The target is an ASCH domain-containing protein from Kribbella sp. VKM Ac-2566.

Target sequence: MSVHLAIMTEPYLSKVCTGEKYIESRLTKVNIAPFERASADDIVLFKRSGGAITAMALVEDTHFEYLSPREGPKSLAERYADGLGYEPGYLETKMQARFASLLWLREVRTVPKIALAKRGRQAWITVRPFAMHQSAPTSVGSPEMLF

Starting minibinder sequence: VLSPRARAIREARRAARRLGGGPLGREREELFDALEIADAVMPYLPEELKALFRDLFRRNKARLAEVLAMQEAQ

A model of the two together, with the target as the first chain:
Amino acid sequence: MSVHLAIMTEPYLSKVCTGEKYIESRLTKVNIAPFERASADDIVLFKRSGGAITAMALVEDTHFEYLSPREGPKSLAERYADGLGYEPGYLETKMQARFASLLWLREVRTVPKIALAKRGRQAWITVRPFAMHQSAPTSVGSPEMLF
Amino acid sequence: VLSPRARAIREARRAARRLGGGPLGREREELFDALEIADAVMPYLPEELKALFRDLFRRNKARLAEVLAMQEAQ
Repeated sequence: MSVHLAIMTEPYLSKVCTGEKYIESRLTKVNIAPFERASADDIVLFKRSGGAITAMALVEDTHFEYLSPREGPKSLAERYADGLGYEPGYLETKMQARFASLLWLREVRTVPKIALAKRGRQAWITVRPFAMHQSAPTSVGSPEMLF
Repeated sequence: VLSPRARAIREARRAARRLGGGPLGREREELFDALEIADAVMPYLPEELKALFRDLFRRNKARLAEVLAMQEAQ
């Protein structure tokens, strides 16, 4: 199980919150998150660009596919039109995409605004799940970790 | 405005930059990201998810301590 931070713009964040958009999509030119890096039961936190986290959801299902330029994005948008909630003109900005990630959302809820420290430019961040690790060091811990 | 814990995480992150990069440095930065996100969302989570995020925070903090110790030993 992983947690994801997704940067959203309007009207798409509002559409997620109302249930009009129940499929979150990321169409990219390169192989980056969430392509083949998300699964059912993952958690998505939705943040406005330059703003706060205001919603969250669980992932019900995922679909990943390679896209041919122009025809691939057009075919995808037609097949999933009901859940994607694309505004007119959106797809034209994605005609050169080569990778598609679709995440079906469930249990969508709004949350009070949650401020985060300033972050980089990434539109999608996967927070790593707990990983298997070596035994903890036996030395005194890290004193500078006052949390 | 940051909570006291969020400030402590940010300060630890800043201090850890002196330890450099490499594979351990990349893991360190990912662990700090995970800790900052879990801390920020915890108060607003549904109760059924709070236990999960507390466990994620605890385990990631423990791994971070290991990564920092390994970098100090280099």

Every structure and binding outcome here is a computed prediction, not a measurement.

## Candidate 1

Problem: Is A69Y likely to make the binder stickier toward the target?

Solution: No, predicted binding is about the same. Neither alanine nor tyrosine makes steady target contact from this helix 3 position, and binder A65 loses its packing on target M145. The starting design remains the running best.

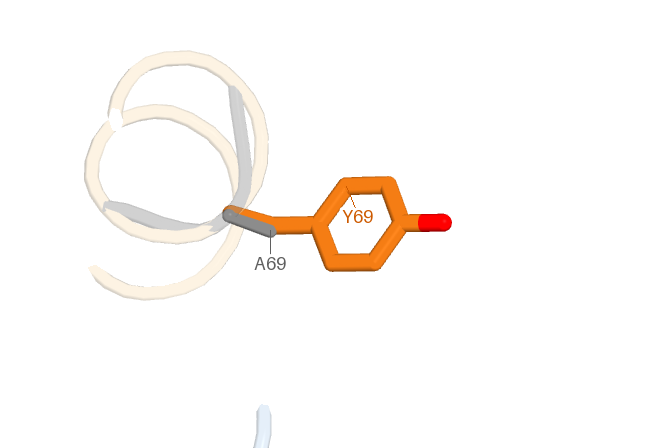
A69Y, with the old side chain gray and the new orange; target residues, blue elsewhere, are too distant to draw. The close-ups each come from a single predicted structure, whose polar contacts are dashed; the text counts only contacts that most of the models share.

## Candidate 2

Problem: Will R59E let the binder engage the target more strongly?

Solution: No, it is predicted to bind less strongly and is dropped. The helix 3 arginine only grazes target F130, and the glutamate version cannot be placed reliably. Charge reversal may matter, but the contacts do not show how.

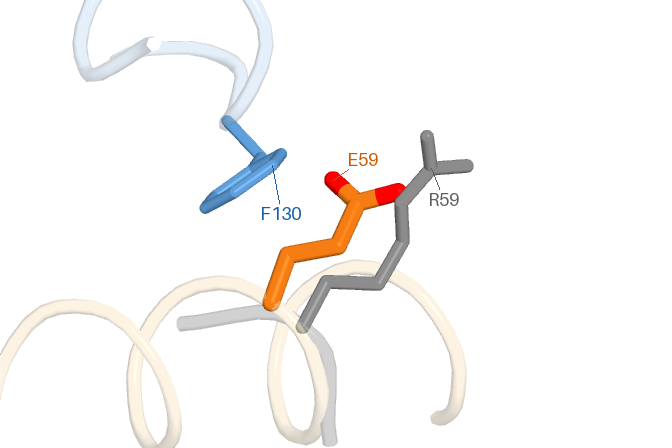
R59E beside target F130.

## Candidate 3

Problem: Would I regret ordering R13Y, E30Q and K61E together?

Solution: Not really; predicted binding is about unchanged, and the running best stands. In helix 1, Y13 packs against target R119, replacing a like-charge pairing. In helix 2, Q30 loses a faint touch on target R128. In helix 3, E61 gives up lysine's packing on target M145 and F147 and its hydrogen bond to the F147 backbone. The pose shifts, and binder R5, L35 and F57 also leave F147. Gains and losses may cancel.

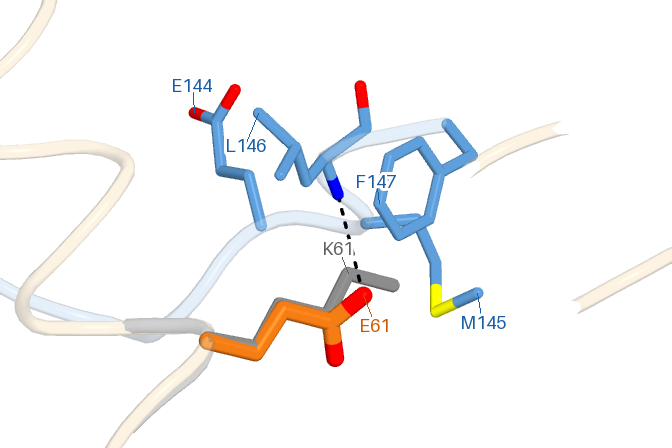
K61E with target E144, M145, L146 and F147.

## Candidate 4

Problem: Is E36R likely to make the binder stickier?

Solution: No, it is predicted to be less sticky and is set aside. E36 in helix 2 forms a salt bridge with target R119, while the mutant has no dependable pose. Replacing that attraction with repulsion is a plausible cause.

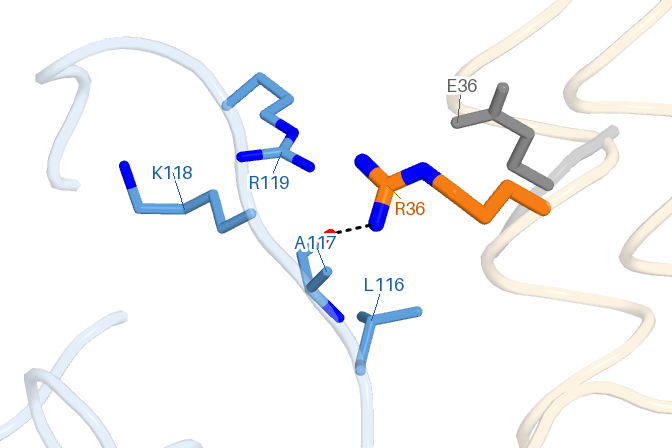
E36R near target L116, A117, K118 and R119.

## Candidate 5

Problem: Will Y44H let the binder engage the target more strongly?

Solution: Yes, modelled binding is stronger, and this becomes the running best. The helix 2 tyrosine lies against target P112 and I114, whereas histidine keeps only I114. A smaller ring may fit this spot better, though the contacts alone do not explain the gain.

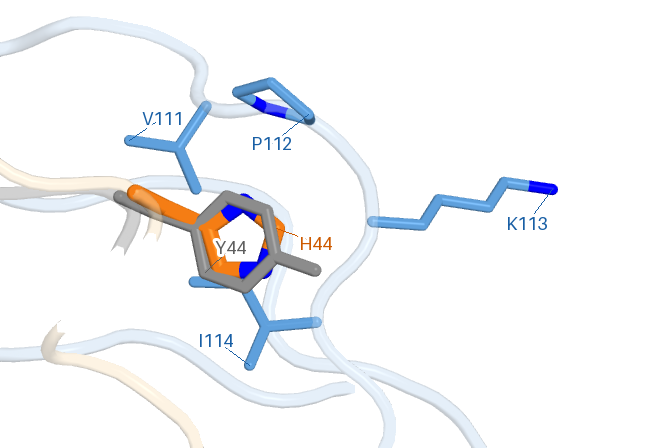
Y44H with target V111, P112, K113 and I114.

## Candidate 6

Problem: Is the combination of A8R, F57Y and A65K something I'd regret ordering?

Solution: No, it improves predicted binding, and all three mutations join Y44H in the running best. In helix 1, R8 keeps alanine's contact with target F147 and also reaches L146, packing against it and hydrogen bonding to its backbone. In helix 3, Y57 and K65 preserve their predecessors' contacts with target F147 and M145, respectively. Binder R10 comes near the like charge of target R119. The longer reach of R8 may help, but no mutation is tested alone.

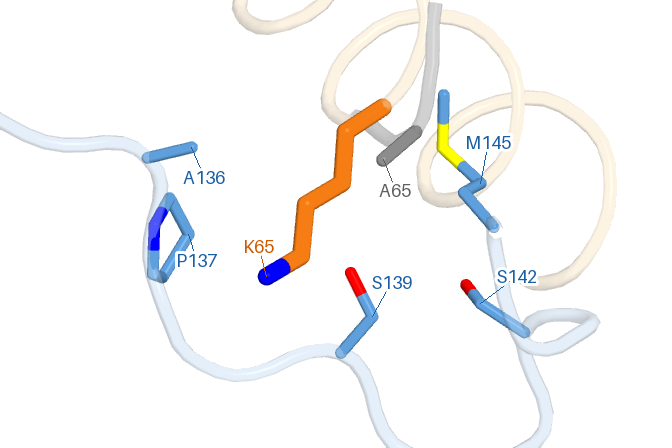
A65K with target A136, P137, S139, S142 and M145.

## Candidate 7

Problem: Is H44Y likely to make the binder stickier?

Solution: No, it is predicted to be far less sticky, so histidine stays. Both rings rest on target I114. The reversal even adds a salt bridge from binder D33 to target R119, packs binder R10 and L49 on target A117 and I43, and relieves like-charge pairings. These contacts do not explain the loss, but histidine wins in both backgrounds.

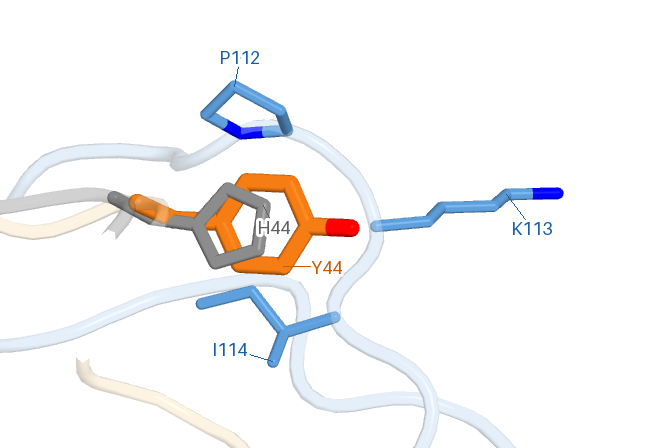
H44Y beside target P112, K113 and I114.

## Candidate 8

Problem: Will I37A, R63K and L64M let the binder engage more strongly?

Solution: No, computed binding is far weaker, and none is kept. Beforehand, I37 in helix 2 nestles against target L5, L116 and I125. In helix 3, R63 meets target F130, and L64 meets target M145 and F147. The candidate yields no trustworthy pose. Shrinking I37 could leave a hydrophobic gap, but the blame cannot be separated.

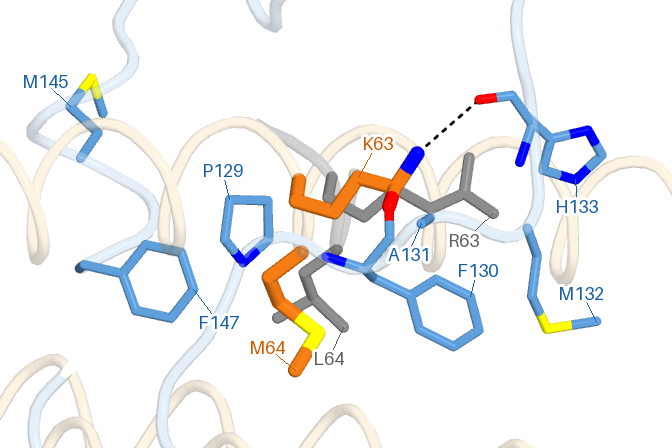
R63K and L64M among target residues including F130, H133, M145 and F147.

## Candidate 9

Problem: Is E27A something I'd regret ordering, binding-wise?

Solution: Probably; predicted binding gets worse, so E27 stays. This helix 2 glutamate just brushes target F130, and alanine makes no lasting contact. Binder R10 also loses its like-charge pairing with target R119, so the contacts offer little explanation.

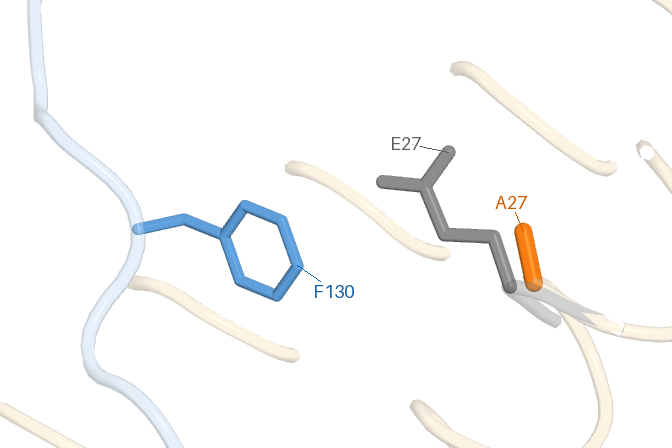
E27A near target F130.

## Candidate 10

Problem: Is R59Y likely to make the binder stickier?

Solution: No, it is predicted to be much less sticky and is discarded. In the running best, R59 packs against target F130. Tyrosine keeps that contact and adds target A131 and A136, but binder R63 loses F130. The ring may disturb its neighbor; since glutamate also fares worse, arginine's charge or flexible reach may be what counts.

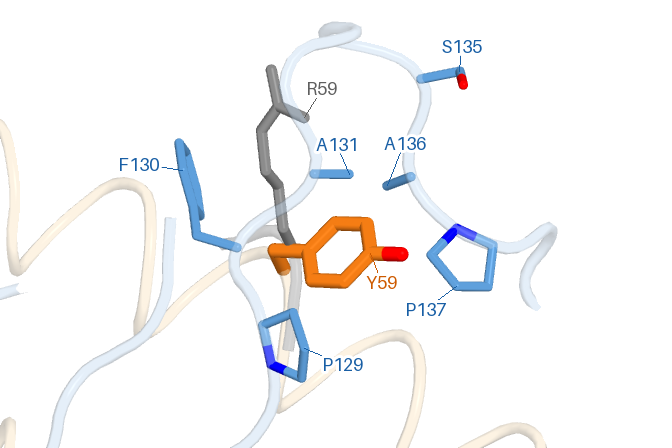
R59Y with target P129, F130, A131, S135, A136 and P137.

## Candidate 11

Problem: Will I9F let the binder engage the target more strongly?

Solution: No, it is expected to bind far less strongly, and I9 remains. This helix 1 isoleucine sits against target F147, and with phenylalanine the pose becomes uncertain. The larger, rigid ring may crowd the space F147 occupies.

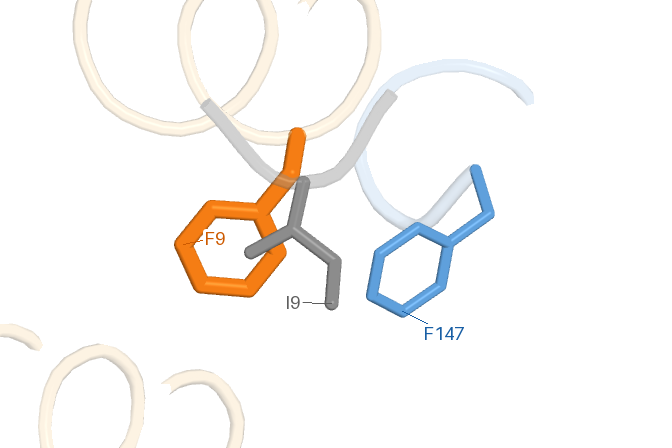
I9F beside target F147.

## Candidate 12

Problem: Would I regret ordering L35M, K61F and A62K together?

Solution: Probably; modelled binding gets worse, and the running best stands. M35 in helix 2 loses leucine's packing on target F147, and K62 in helix 3 loses a light touch on target M132. F61 packs against target L146 and F147 but gives up M145, and its ring cannot replace lysine's hydrogen bond to the F147 backbone. Target L146 trades binder R8 for Y57, and binder R59 leaves target F130. Lost hydrogen bonds may contribute, though no single cause is isolated.

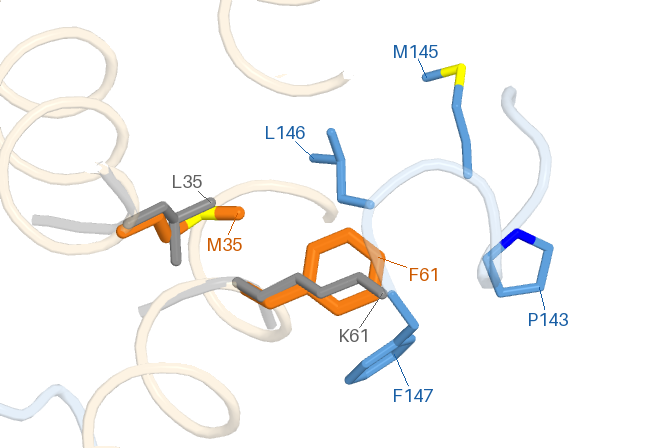
K61F and L35M with target P143, M145, L146 and F147.

## Candidate 13

Problem: Is L68A likely to make the binder stickier?

Solution: No, it is predicted to be less sticky, so leucine is retained. Both side chains only skim target M145 from helix 3, leaving the decline unexplained by contacts.

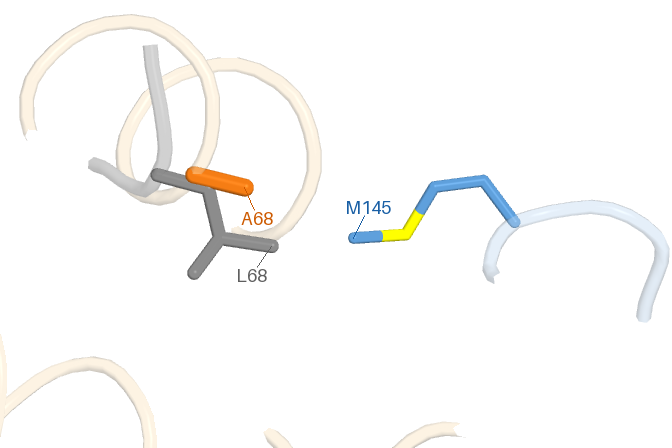
L68A near target M145.

## Candidate 14

Problem: Will A38V let the binder engage the target more strongly?

Solution: Yes, predicted binding is far stronger, and A38V joins the running best. Alanine makes no steady target contact from helix 2, while valine just reaches V127 on a target strand. That touch seems too slight to explain so large a gain. The extra methyl groups may fill a small void or steady the binder's helices.

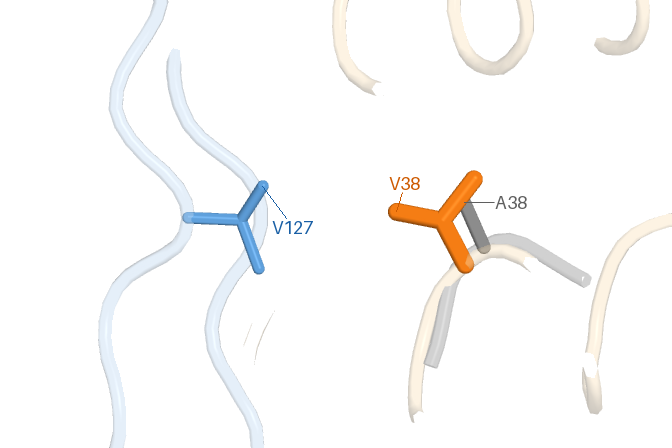
A38V beside target V127.

## Candidate 15

Problem: Is the combination of R8L, A34V and K61Y something I'd regret ordering?

Solution: Probably; predicted binding gets far worse, and none is carried forward. L8 exchanges arginine's packing and hydrogen bond at target L146 for packing on E144 and M145. Y61 lies against target M145 and L146, without lysine's hydrogen bonds to the M145 and F147 backbone. V34 in helix 2 meets target V127, as alanine does. The pose shifts, and target F147 leaves binder I9 and A12 for M42. Losing the backbone bonds may let the target's tail slip, but the mutations are not tested separately.

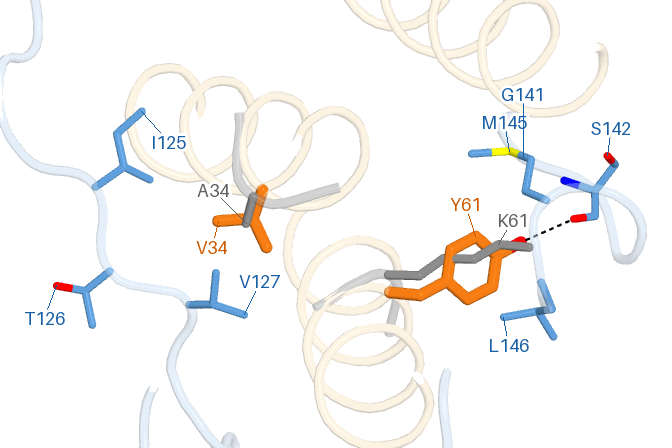
K61Y and A34V among target residues including I125, V127, M145 and L146.

## Candidate 16

Problem: Is D33A likely to make the binder stickier?

Solution: No, predicted binding is about unchanged, and the running best keeps D33. This helix 2 aspartate packs against target I125, which alanine only grazes. Its starting salt bridge to target R119 is already absent, which may be why trimming it matters little.

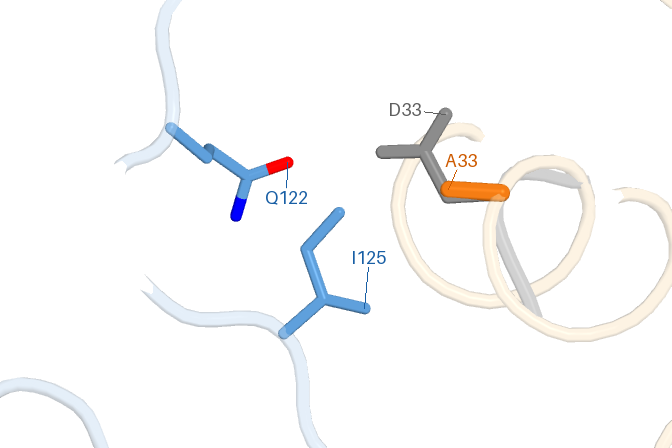
D33A with target Q122 and I125.

## What this target wants

The overall best is candidate 14, carrying A8R, A38V, Y44H, F57Y and A65K. It is predicted to bind far better than the starting design, with a confidently modelled interface.

Final sequence: VLSPRARRIREARRAARRLGGGPLGREREELFDALEIVDAVMPHLPEELKALFRDLYRRNKARLKEVLAMQEAQ

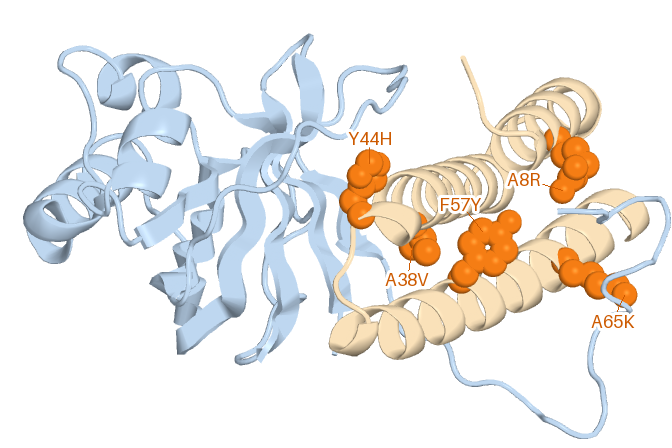
The final complex, with the target pale blue, the binder pale orange and the mutated side chains as orange spheres.

The predictions favor a hydrophobic face over the target's strands: binder A34 on target V127, I37 on L5 and I125, V41 on L45, and F53 and L56 on V3. The clearest gains come from valine over alanine at binder position 38 and histidine over tyrosine at 44.

At the target's tail, they favor aliphatic binder residues I9, L35 and L64 around target F147, with long hydrogen-bond donors at binder positions 8 and 61 reaching the backbone. Evidence for those donors comes only from combined mutations, and one combination loses K61 at no net cost. Binder R59, N60 and R63 hold the loop around target F130, with arginine preferred at 59.

The predictions disfavor phenylalanine at binder position 9, tyrosine or glutamate at 59, arginine at 36, and trimming E27 or L68 to alanine, even though those two scarcely touch the target.